User: Which surface does this minibinder cover on its target, a bacterial cyclic nucleotide-binding domain-containing protein?

Target: MLAEDEKHALDPRAGRKEGDPVRILHRELFFKGKTIISQGDEAFRAYYIESGRVEVLINEGGVELKVSELGPGDIFGEMALIDKGPRSATVRALEDTATTVISRDEIEGRIKSIHDKAIRALINLLIARLKDTTRGQAQHYKNLAEFQDRVTGMVDRVHLGVDKKKREDFRAEVEPLLDQLQKVMDRYQKGG

Starting binder: SRERDIKIFYALAKSLGLSEEDRGLFTGVILPIFYPGVPLPPVEELRKAKSPEEVYRLVRRAQ

Modelled complex:
Amino acid sequence: MLAEDEKHALDPRAGRKEGDPVRILHRELFFKGKTIISQGDEAFRAYYIESGRVEVLINEGGVELKVSELGPGDIFGEMALIDKGPRSATVRALEDTATTVISRDEIEGRIKSIHDKAIRALINLLIARLKDTTRGQAQHYKNLAEFQDRVTGMVDRVHLGVDKKKREDFRAEVEPLLDQLQKVMDRYQKGG
Amino acid sequence: SRERDIKIFYALAKSLGLSEEDRGLFTGVILPIFYPGVPLPPVEELRKAKSPEEVYRLVRRAQ
Repeated sequence: MLAEDEKHALDPRAGRKEGDPVRILHRELFFKGKTIISQGDEAFRAYYIESGRVEVLINEGGVELKVSELGPGDIFGEMALIDKGPRSATVRALEDTATTVISRDEIEGRIKSIHDKAIRALINLLIARLKDTTRGQAQHYKNLAEFQDRVTGMVDRVHLGVDKKKREDFRAEVEPLLDQLQKVMDRYQKGG
Repeated sequence: SRERDIKIFYALAKSLGLSEEDRGLFTGVILPIFYPGVPLPPVEELRKAKSPEEVYRLVRRAQ
């Protein structure tokens, strides 16, 4: 069934039949360089990466900061499924990327249609746990991005103020420190 | 396929930060929402599932 739905997502007639279930798990393709999610936009979809690779970017204070890359088997945009807030990051294809789309509105509609009260209560409990966990992770992610932006800004400000002939020496001294900082950030950013 | 979708839902649970004992439960509970008629395996067995493959086996057994 879902393999056919995936083929239908690539078919011009996908989504055309009233009688077909809404294909919450349908496929979308993005060319290299395509912005899939823009920070600040309304969030209503999550994406599972089937092939390809994307980068996750945070724009903080006008500076775009890359905070991670994601590949096959990874999910992005999942905050949309549990929170109505705006997108917390921009996601852009680093190569041609095939995804499976998970729609919030369809999930919410189907949960409301559940007749079994025990199942509905269990789903709502799990959603509440997800909201608690995701808020903590979103705040942690934002704090890391803010820290990285602040460090980058300090380095740029000093670099611009340093005598032109000393700028390369300055960068050479700073680069190993940034590498060490990145290793620390990586330990806490992955959470695993 | 159902097996592939179970992998997707399990990956989603992991990405959202659910504990290991809740990932299988989330996956098993959410699947019938998209596939009416798919059985819900016993909750206690879903909580013990540590992989999408284990969840798939439980769904098949509950048939």

Advisor: It covers a largely hydrophobic surface edged with charges. The binder's first helix lies across the target's strand residues Y48, I75 and T100 and reaches E78 and L81. Its second helix meets the target's helices around R110, I123, L126 and L130. All structures and outcomes here are computed, not measured.

User: Taking the start as the reference, does I6T/A11R/P32V in the binder leave predicted binding intact?

Advisor: Yes, and it improves it greatly. Like the alanine, R11 rests against the target's Y48 and I75, but it also reaches far enough to hydrogen-bond with the G73 backbone and form a salt bridge with D74. V32 grazes the target's I119, where proline had no steady contact, and may make the second helix more regular. Position 6 stays off the interface. The changes share the credit, and this becomes the reference.

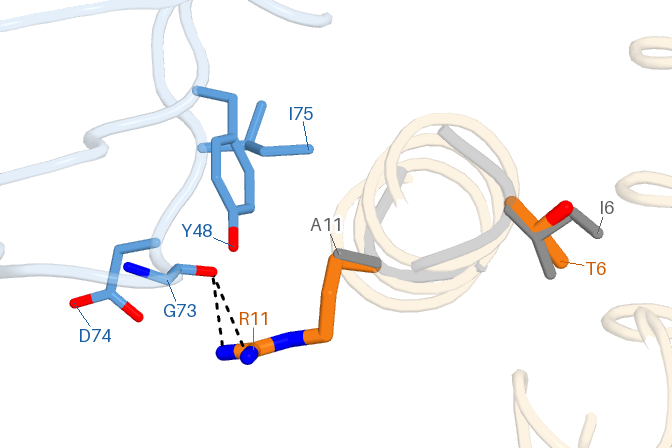
A11R and I6T with the target's Y48, G73, D74 and I75, showing old side chains in gray, new ones in orange and target residues in blue. The close-ups each come from a single predicted structure, whose polar contacts are dashed; the text goes by what most predictions agree on, which may be fewer bonds.

User: Does R2L/D22L/K48R weaken binding?

Advisor: No, it is predicted to strengthen it. D22 forms a salt bridge with the target's R129, while L22 keeps only the packing, presumably along the arginine's hydrocarbon stem. Positions 2 and 48 make no steady contact. Binder L25 slips off the target's L126, but binder R47 no longer sits near R129, which may ease repulsion. This is the new reference.

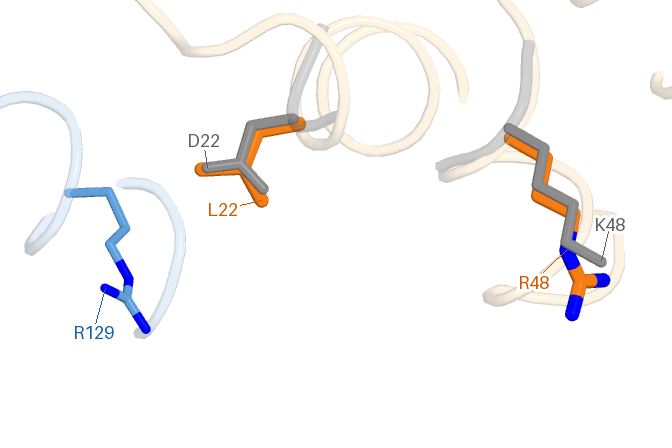
D22L and K48R, with the target's R129.

User: Is R4P/G28A/L31I expected to increase affinity?

Advisor: No, it is expected to stay about level. Proline gives up R4's salt bridge to the target's E50 and hydrogen bond to T100, but also removes a positive charge near the target's R27. Those effects may offset each other. Positions 28 and 31 lie off the interface, and the reference stays.

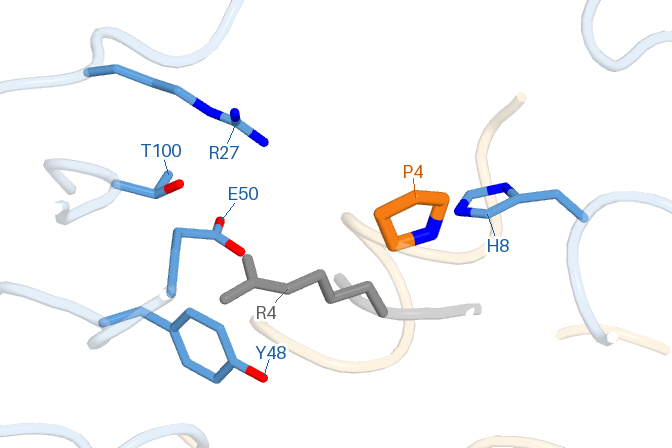
R4P, with the target's R27, Y48, E50 and T100.

User: Is D5N/I33V/P36S likely to hurt the interaction?

Advisor: Yes, badly: the prediction no longer places the binder with confidence. In the reference, I33 nestles among the target's R110, I111, I114 and I123, and the shorter valine may underfill that site. D5 touches the target's L25, and P36 has no steady contact but could stiffen its loop, so the cause remains open. The reference holds.

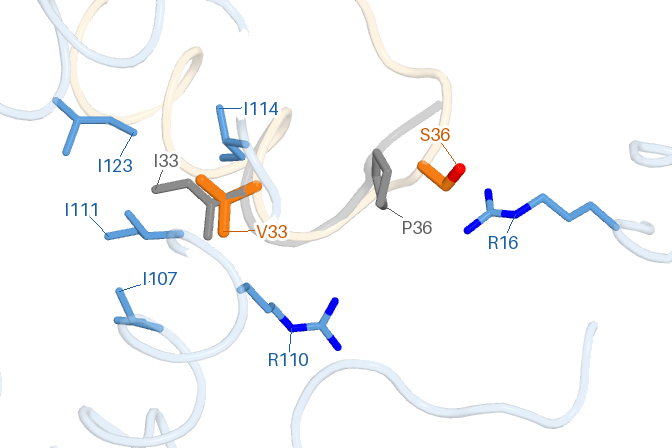
I33V and P36S laid onto the reference pose, with the target's R110, I111, I114 and I123.

User: Does R4K/T6I/R11N leave predicted binding intact?

Advisor: No, it impairs it. K4 keeps the salt bridge to the target's E50 but loses the hydrogen bond to T100. N11 trades R11's packing on the target's I75 for Y48 and a hydrogen bond to the G73 backbone. Position 6 remains out of contact, and binder Y35 leaves the target's I24. Since losing R4 was tolerated earlier, the short, neutral N11 is the likelier cause. None of this is kept.

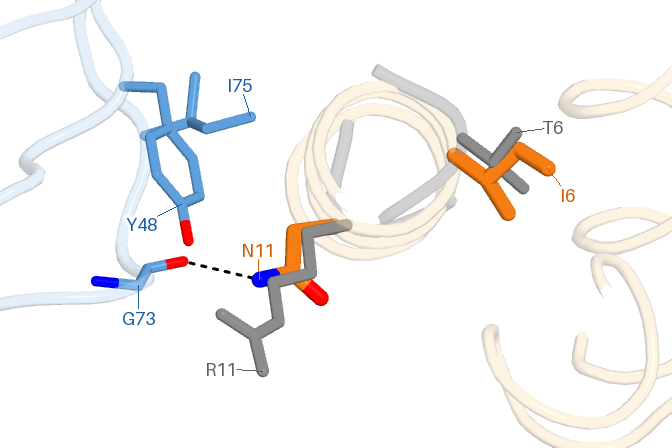
R11N and T6I, with the target's Y48, G73 and I75.

User: Does F9D/S15G/L22I weaken binding?

Advisor: Yes, severely in the prediction, which finds no reliable binding position. F9 lies against the target's L25, a poor neighbour for aspartate. Glycine removes the S15 side chain from the target's I75 and E78 and may loosen the helix. Isoleucine branches nearer the backbone than L22 and may fit the target's R129 differently. Any could contribute, and the reference stands.

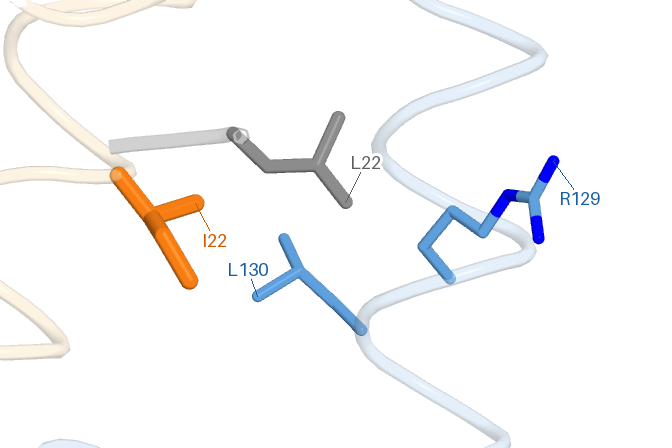
L22I laid onto the reference pose, with the target's R129 and L130.

User: Is I8E/L12H/I33W expected to increase affinity?

Advisor: No, a large decrease is expected, with the binder's placement uncertain. I8 covers the target's Y48 and T100, and L12 sits among I75, L81 and I102. Burying charged or polar groups there is probably costly, while tryptophan may overcrowd the site binder I33 fills. The reference is unchanged.

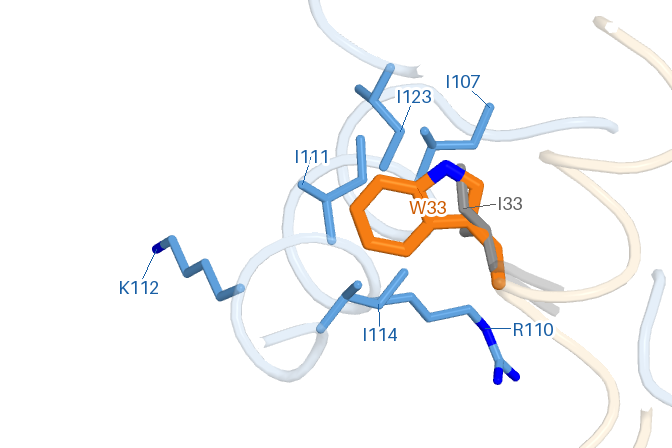
I33W laid onto the reference pose, with the target's R110, I111, I114 and I123.

User: Is L12Y/V29T/F34I likely to hurt the interaction?

Advisor: Yes, heavily, and no dependable complex is predicted. Tyrosine adds bulk and a hydroxyl to binder L12's hydrophobic site. Threonine puts a hydroxyl where V29 meets the target's L122, I123 and L126. Isoleucine probably cannot match F34's ring, which spans the target's I24, L25, E106, I107 and R110. Their separate costs are unknown, and all are dropped.

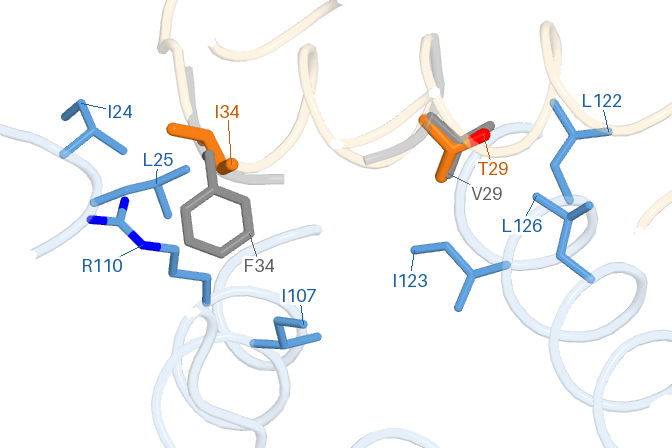
F34I and V29T laid onto the reference pose, with the target's I24, L25, I107, R110, L122, I123 and L126.

User: Does L16Y/F34W/Y35L leave predicted binding intact?

Advisor: No, it impairs it sharply, leaving no trustworthy arrangement. L16 fits between the target's E78, I82 and L130, where tyrosine may be too large. Tryptophan could disturb F34's packing and its backbone hydrogen bond with the target's R110. Leucine also replaces the Y35 ring that touches the target's I24. The reference remains.

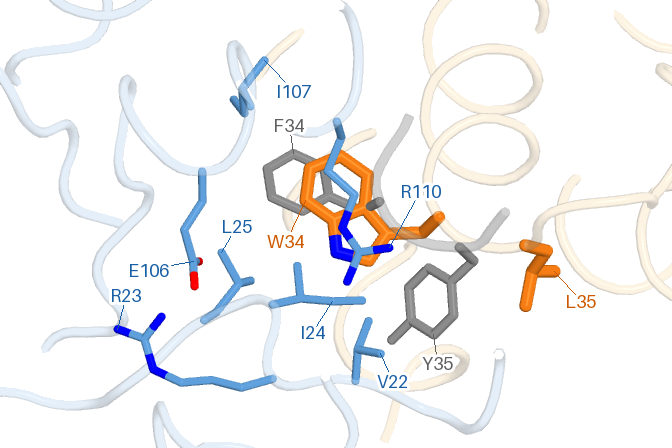
F34W and Y35L, with the target's I24, L25, E106, I107 and R110.

User: Does S19P/I30M/L31I weaken binding?

Advisor: No, it is predicted to strengthen it. I30 only brushes the target's I107, whereas the longer, flexible methionine settles against it. Binder V43 takes over from V29 in touching the target's L122. Positions 19 and 31 make no steady contact, though proline might steady the loop. M30 is a plausible but unisolated explanation, and all three enter the reference.

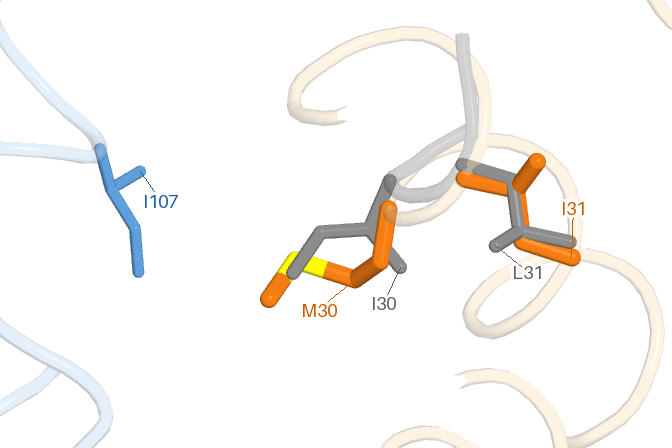
I30M and L31I, with the target's I107.

User: Is K50R/R57E/R60E expected to increase affinity?

Advisor: No, little change is expected. None of these binder positions steadily touches the target before or after, which probably explains why even reversed charges are tolerated. The reference stays.

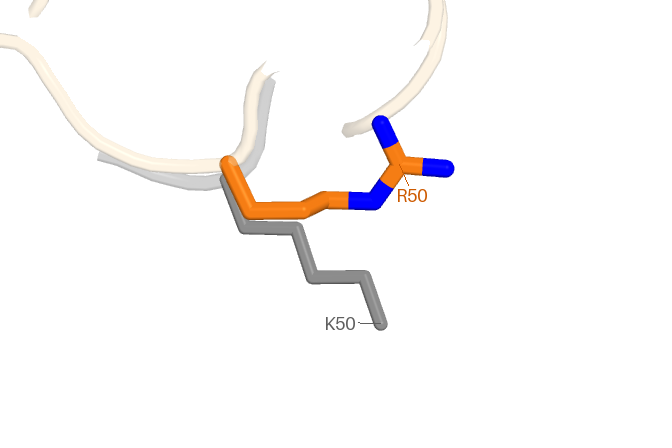
K50R, with no target residue close enough to draw.

User: Is G28A/K50R/R57E likely to hurt the interaction?

Advisor: No, the predicted interaction stays about the same. Old and new residues all lie off the interface. Binder V43 loses touch with the target's L122, suggesting that contact is peripheral. Nothing is carried forward.

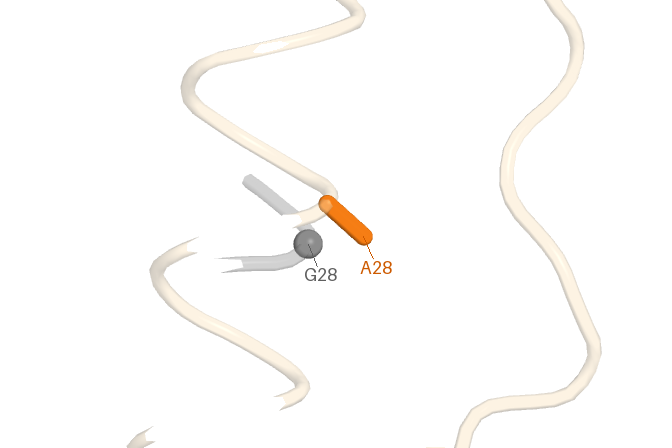
G28A, with no target residue close enough to draw.

User: Does D5N/R11L/L25W leave predicted binding intact?

Advisor: No, it impairs it. L11 only skims the target's Y48, G73 and I75, losing R11's hydrogen bond to G73 and salt bridge to D74. N5 still touches the target's L25. Binder W25 reaches the target's L125, L126 and T152, where leucine just grazed L126. Other contacts shift both ways, with binder L16 leaving the target's L130. Losing R11 may outweigh the added packing, and the reference holds.

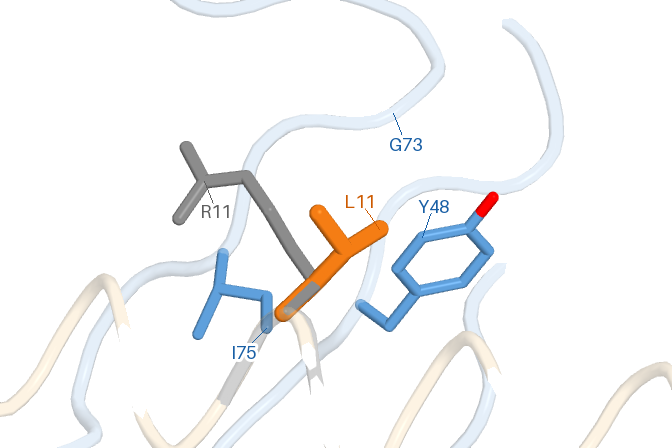
R11L, with the old binder laid onto the new pose beside the target's Y48, G73 and I75.

User: Does V29A/I31L/V32P weaken binding?

Advisor: Yes, a large loss is predicted. A29 keeps the target's I123 and picks up L122 but loses L126. P32 still touches the target's I119, and position 31 remains out of contact. Further along, binder F34 loses its backbone hydrogen bond with the target's R110, and Y35 leaves the target's I24. Proline may distort the helix while alanine underfills its site. The reference stands.

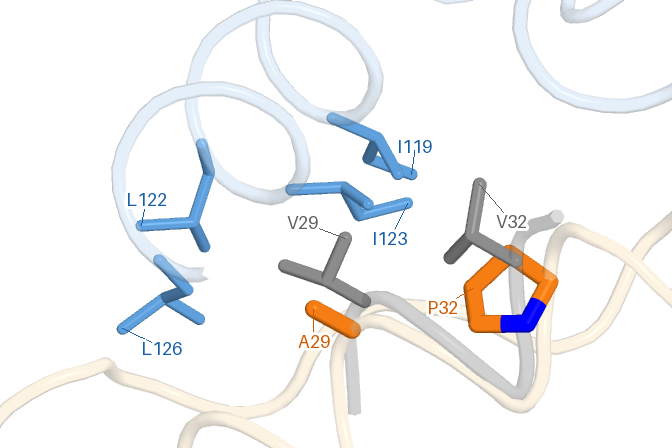
V29A and V32P, with the target's I119, L122, I123 and L126.

User: Is D5T/I8T/L12I expected to increase affinity?

Advisor: No, a steep decrease is expected, and the binder cannot be confidently placed. T8 offers less hydrophobic surface than I8 to the target's Y48 and T100. I12 reshapes the side chain that meets the target's I75 and L81, and T5 alters a contact with the target's L25. All three branch near the backbone, which may also weaken the helix. They are discarded.

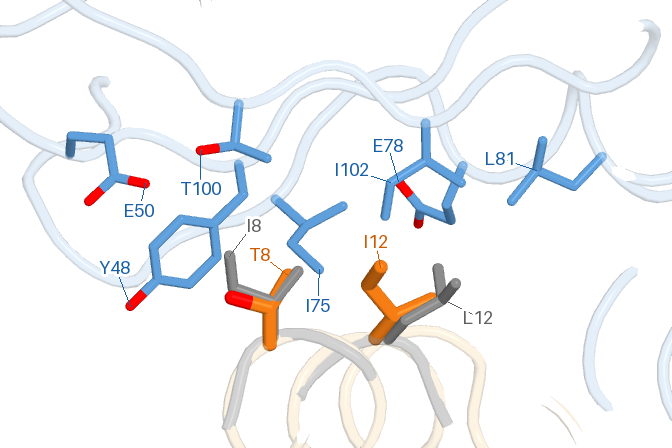
I8T and L12I laid onto the reference pose, with the target's Y48, I75, L81 and T100.

User: Which design is best overall, and what does this target want?

Advisor: The best carries R2L/I6T/A11R/S19P/D22L/I30M/L31I/P32V/K48R. It is predicted to bind far better than the start, with a confidently modelled interface.

Final binder: SLERDTKIFYRLAKSLGLPEELRGLFTGVMIVIFYPGVPLPPVEELRRAKSPEEVYRLVRRAQ

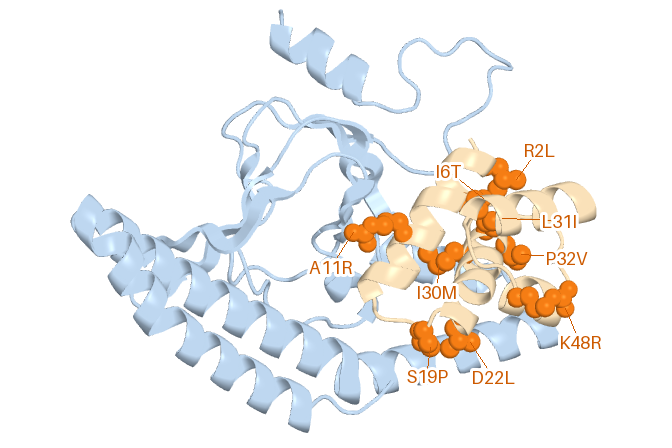
The final complex, with the target pale blue, the binder pale orange and side chains that differ from the start as orange spheres.

The predictions favor closely fitted hydrophobic side chains on both binding helices. On the first, I8 covers the target's Y48, F9 its L25, L12 its I75 and L81, and L16 its I82 and L130. On the second, V29 meets the target's I123 and L126, I33 the site around I111 and I114, and F34 the patch around I24 and R110.

Around that core, they favor arginine at binder position 11, within reach of the target's G73 and D74, and leucine at 22 against its R129. Methionine at 30 and valine at 32 add packing on the target's I107 and I119. Binder positions 4, 28, 50, 57 and 60 tolerate the substitutions tried.

They argue against polar groups or altered size and branching in the core, replacing R11, and proline at 32. Because the changes come in groups, each single-position preference remains an inference.